Designing a minibinder against an anti-sigma factor antagonist

How does a small helical protein grip a surface that is partly oily, partly polar and partly charged? The site on our target, an anti-sigma factor antagonist from an Acidobacteriota bacterium, is mostly helical and mixes valines, isoleucines and a phenylalanine with serines and basic residues. Covering nonpolar surface releases water favorably, but covering a polar group costs energy unless it finds a new partner.

The target sequence is: MGLQISIRESADVTILDLQGKATIGVDGDLLSVQLKKLVAKGVRKLLLNLEDVTQLDSSGISAVVGTYVSLSRQGGSLKLLCPGGRVHDVLRVIRLADFIPTFENETQALASFRPQGYAAKP

Our starting binder, 84 residues long, is: PGGIVEEAEEEAERIMEEEEDGHKAAKKLIDLFYNKLMRLDRLKEEGEDEEEVDRAEDRVEKLFHRFMQMAIDRIFEEAAEKNQ

All the structures here are computed, and each verdict on binding is a prediction from a modeled interface rather than a measurement. The binder meets the target with its second and third helices. Every edit is to the binder, and every mutant is compared with the working design, the best so far.

What consequence does E61R have for binding? Prediction: binding becomes much weaker. E61, on the binder's third helix, forms a salt bridge with target K36. Arginine reverses the charge, and the mutant cannot be placed on the target reliably. A plausible reading is that an attraction has become a repulsion.

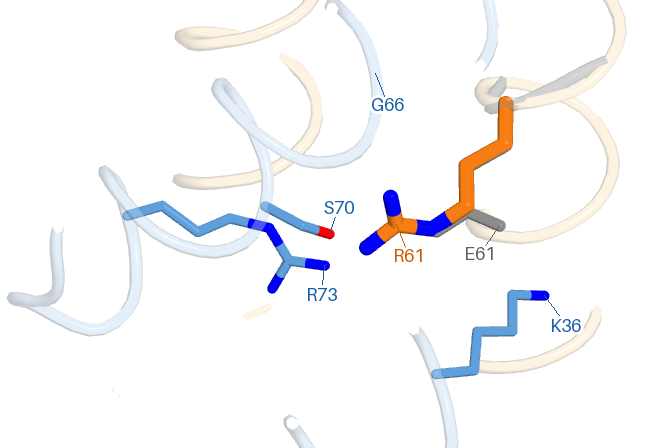
E61R, laid onto the earlier design's pose near target K36, G66, S70 and R73, with the old side chain gray, the new one orange and target residues blue. These views use one predicted model apiece and draw its polar contacts as dashes; the text counts only contacts that most of the models share.

Does D73K give better affinity than the working design has? Prediction: no, far poorer affinity. Binder D73, further along the third helix, hydrogen bonds to target S58. Lysine only grazes that serine, and binder H23 loses its contact with target F99. A short carboxylate can accept a bond from a hydroxyl, a role that lysine's charged amine cannot fill.

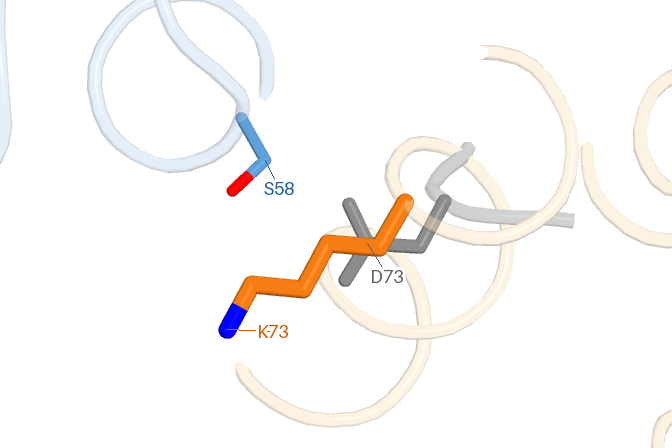
D73K beside target S58.

What verdict describes the effect of L37V on binding? Prediction: decline, and a large one. L37, on the binder's second helix, rests against target R73, and valine still does. Binder H65 loses its packing on target S59 and S62, but the contacts at the edited position do not explain so large a drop.

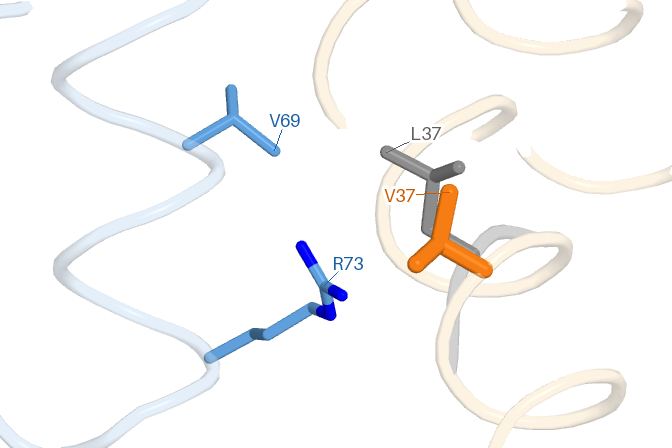
L37V beside target V69 and R73.

How does E61Q bind compared with the working design? Prediction: much more weakly. Glutamine has nearly the shape of glutamate but no charge. The salt bridge to target K36 disappears, leaving a glancing contact with target S70, and binder H65 comes off target S62. Since neutral and positive replacements both fare badly, the negative charge itself seems to matter.

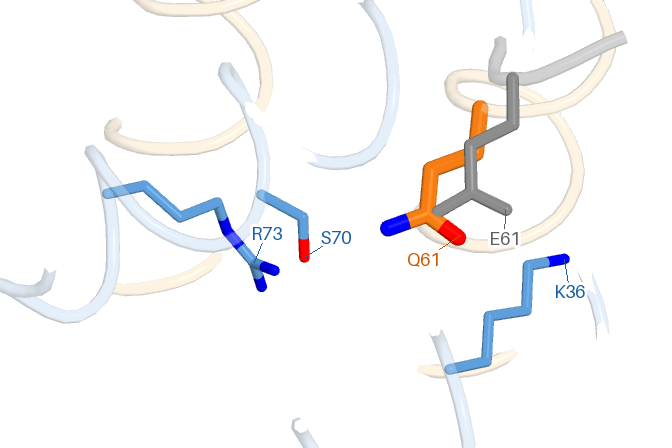
E61Q with target K36, S70 and R73.

Is H23E worth pursuing for binding? Prediction: no, it binds far worse. H23, on the binder's second helix, hydrogen bonds to target R95 and D98 and packs against them and target F99. The glutamate mutant yields no trustworthy model of the complex. An acid might suit the arginine, but it would also face the aspartate, and it gives up the ring.

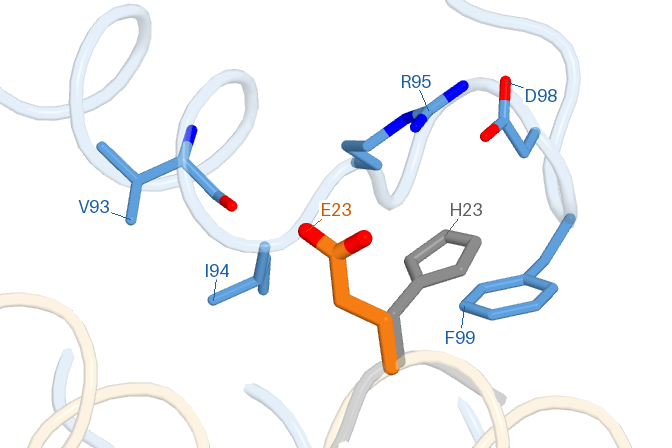
H23E with target V93, I94, R95, D98 and F99.

What does F76L do to binding? Prediction: binding becomes weaker. F76, toward the end of the binder's third helix, lies on a nonpolar patch made of target I61, V90, V93 and I94. Leucine keeps only the contact with I94. It has suitable chemistry but apparently too little reach to cover the patch.

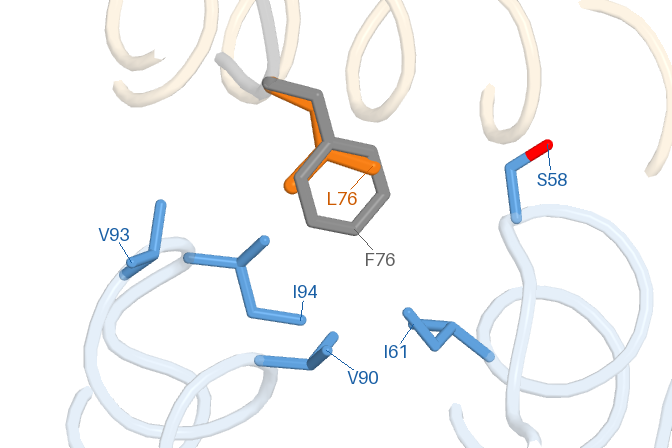
F76L with target S58, I61, V90, V93 and I94.

Does Q69K improve on the working design's affinity? Prediction: no, affinity is about equal. Binder Q69, on the third helix, packs against target S58 and S59 and has a backbone hydrogen bond to target S62. Lysine keeps the packing, while that bond and binder H65's contact with S62 are lost. The length of the side chain may count for more here than its tip. We keep glutamine.

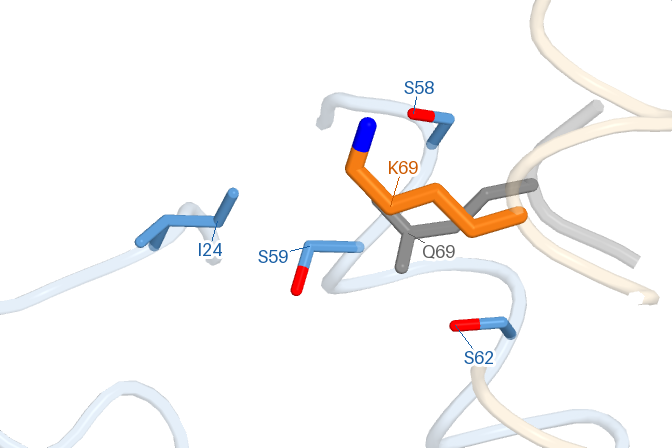
Q69K with target I24, S58, S59 and S62.

What does F64R mean for binding? Prediction: decline, by a wide margin. F64, on the binder's third helix, covers target V65, G66 and V69, where the glycine leaves room for a flat ring. Arginine merely brushes G66 and V69. Binder M68 and F76 pick up contacts, but binder Y34 leaves target V69, binder H65 leaves target S59, and the salt bridge to target K36 breaks. A charged group on this nonpolar surface probably unsettles the whole fit.

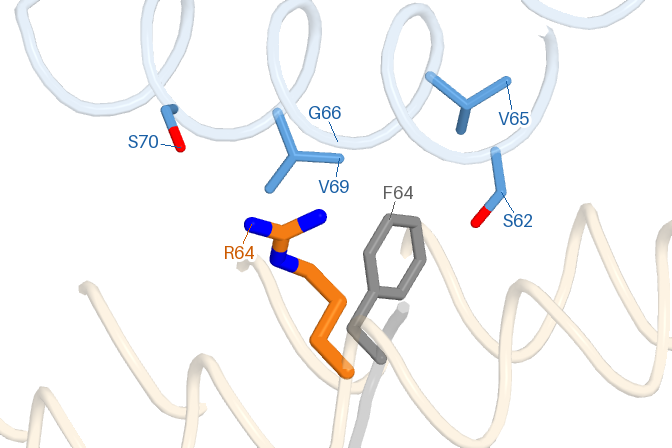
F64R with target S62, V65, G66, V69 and S70.

How does Y34V compare with the working design? Prediction: it binds much more weakly. Y34 reaches from the binder's second helix across target V69, S72 and R73. With valine, the binder's position on the target becomes uncertain. Presumably so short a side chain cannot span the surface that the aromatic ring covers.

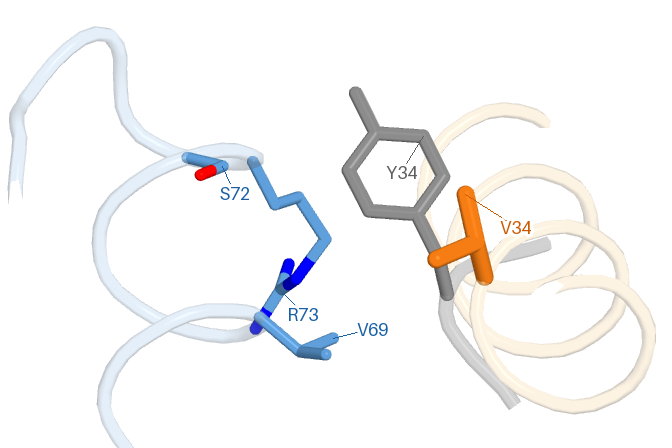
Y34V with target V69, S72 and R73.

Is D41R worth pursuing? Prediction: no, it binds far worse. D41, also on the binder's second helix, forms a salt bridge with target R73. The mutant has no dependable bound arrangement, so we cannot read new contacts. Setting arginine opposite arginine likely replaces attraction with repulsion.

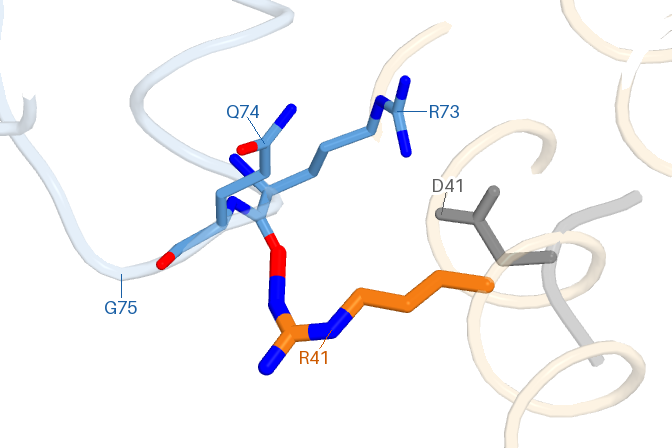
D41R near target R73, Q74 and G75.

What consequence does D73T have for binding? Prediction: binding becomes much weaker. Threonine is short and polar, yet it makes only a faint contact with target S58 in place of the aspartate's hydrogen bond. Together with the lysine mutant, this suggests that polarity alone is not enough, and that the carboxylate's charge or geometry matters in this design.

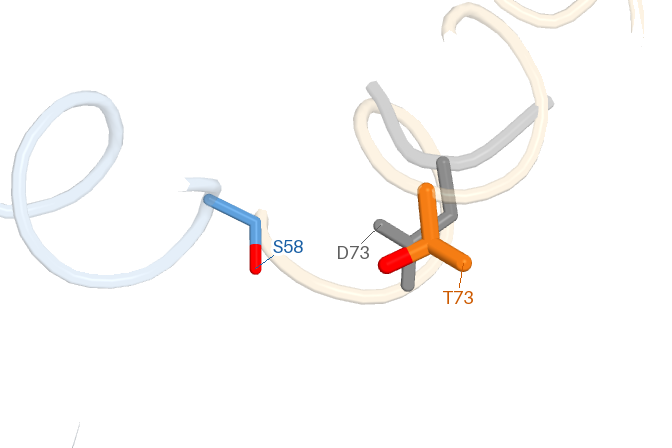
D73T beside target S58.

Does H23K give better affinity than the working design? Prediction: no, far poorer affinity. Lysine might pair with target D98, but it would sit near target R95, and no convincing complex emerges. Both charges have now fared badly here. Histidine's compact ring, able to donate and accept hydrogen bonds while packing on target F99, probably suits these mixed surroundings better than either.

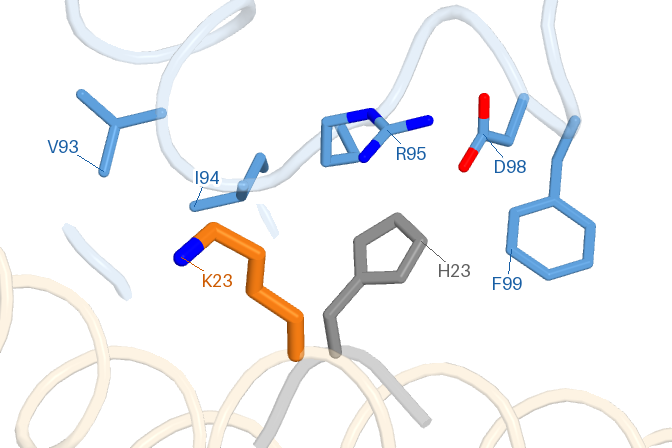
H23K with target V93, I94, R95, D98 and F99.

Which verdict sums up F76N for binding? Prediction: decline, a steep one. Asparagine offers a small polar amide to the patch around target I61, V90, V93 and I94, and the model no longer docks the binder with any assurance. The order of phenylalanine, leucine, then asparagine suggests that both size and nonpolar character count.

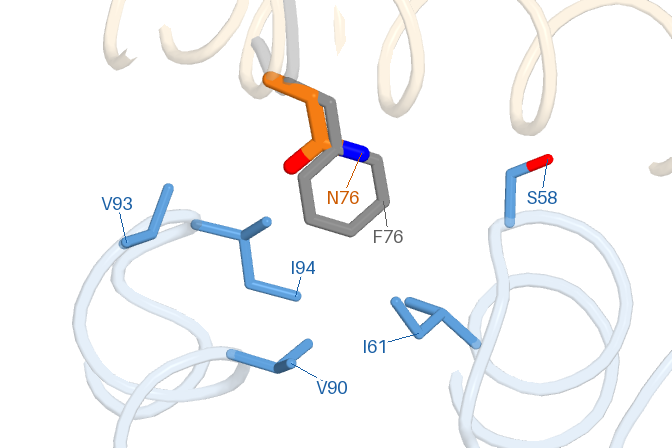
F76N, laid onto the earlier design's pose, with target S58, I61, V90, V93 and I94.

How does M68F bind compared with the working design? Prediction: more tightly. M68, in the middle of the binder's third helix, packs on target S62. Phenylalanine keeps that contact and extends to target V65. The broader, stiffer side chain probably buries more nonpolar surface. M68F is carried forward into the working design.

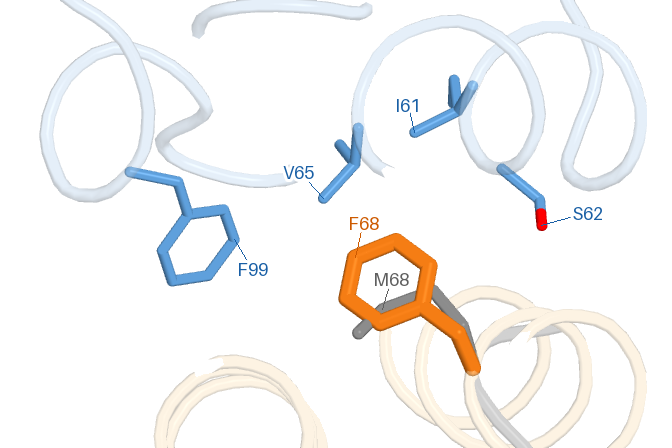
M68F with target I61, S62, V65 and F99.

Is L37G worth pursuing for binding? Prediction: yes, it binds better. Glycine gives up nearly all of leucine's packing on target R73, and a salt bridge that binder E57 makes to R73 in the working design also goes. Meanwhile binder H65 gains a hydrogen bond to the backbone of target S62. The binder may settle a little differently, but the contacts do not establish why. Valine here fared badly, though before M68F was present, so we cannot conclude that smaller is simply better. L37G joins M68F in the working design.

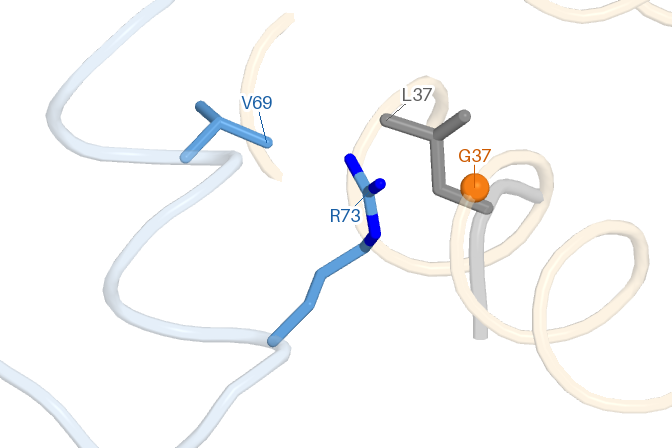
L37G beside target V69 and R73.

What effect does A26F have on binding? Prediction: binding becomes weaker. A26, on the binder's second helix, touches target F99. Phenylalanine keeps that contact and adds target L96, but binder H65 loses its hydrogen bond to the backbone of target S62. The extra bulk may shift the binder enough to cost more than the added packing gains. We keep alanine.

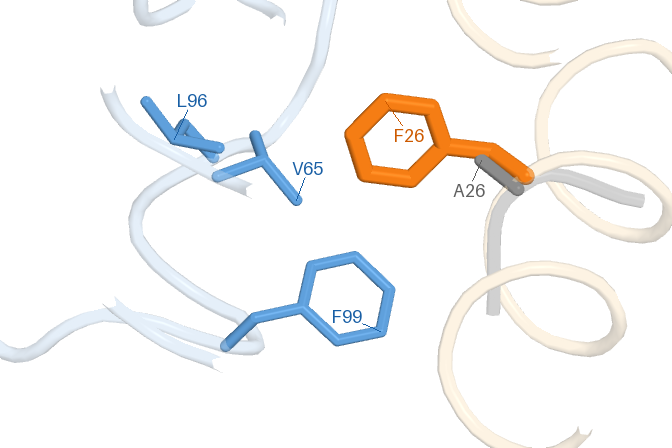
A26F with target V65, L96 and F99.

Does Q69M give better affinity than the working design has? Prediction: no, about the same affinity. Methionine packs on target S58 and S59 just as glutamine does. Binder H65 trades its bond to the backbone of target S62 for packing on target A63, so that bond cannot be the whole story in the other mutants. As with lysine, a long flexible side chain seems sufficient, and glutamine stays.

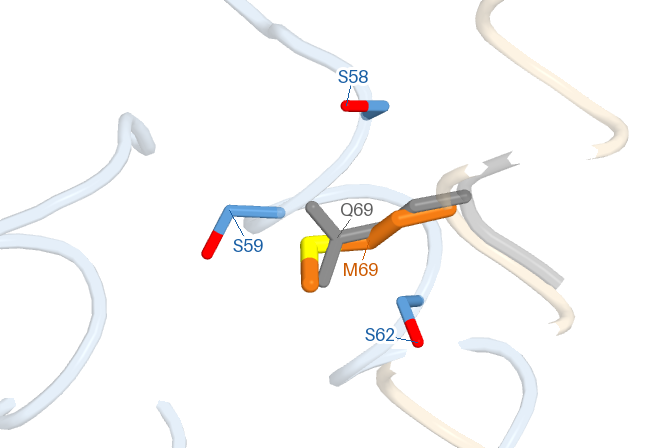
Q69M with target S58, S59 and S62.

The best design overall is L37G+M68F, which has a confidently modeled interface and is predicted to bind far better than the start. Its sequence is: PGGIVEEAEEEAERIMEEEEDGHKAAKKLIDLFYNKGMRLDRLKEEGEDEEEVDRAEDRVEKLFHRFFQMAIDRIFEEAAEKNQ

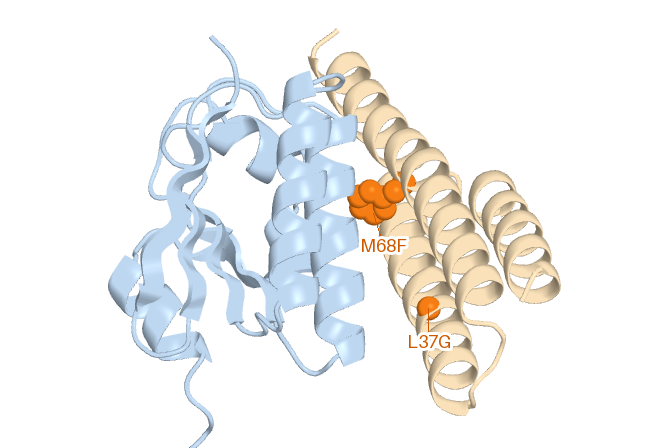
The whole final complex, with the target pale blue, the binder pale orange and the side chains that differ from the start shown as orange spheres.

So what does this target want from a binder? The predictions favor aromatic rings over its exposed helical surface: binder F76 on target I61, V90, V93 and I94, binder F64 and F68 around target V65, and binder Y34 across target V69, S72 and R73. Binder I30, I72 and I75 add nonpolar packing and H65 hydrogen bonds to target S62, although none of these was edited.

Around that core, the predictions favor acids at binder positions 61 and 41, facing target K36 and R73, and histidine at 23, which in the final model hydrogen bonds to target R95 and the backbone of V93 and I94. Aspartate is preferred at binder position 73, with the caveat that its bond to target S58 is absent from the final model. Binder position 69 accepts glutamine, lysine or methionine, and glycine at 37 is favored alongside F68 for reasons that remain unclear.

The binder edits that the predictions warn against are removing or reversing those negative charges, putting glutamate or lysine at 23, exchanging the rings at 34, 64 and 76 for smaller or charged side chains, using valine at 37, and adding a bulky ring at 26.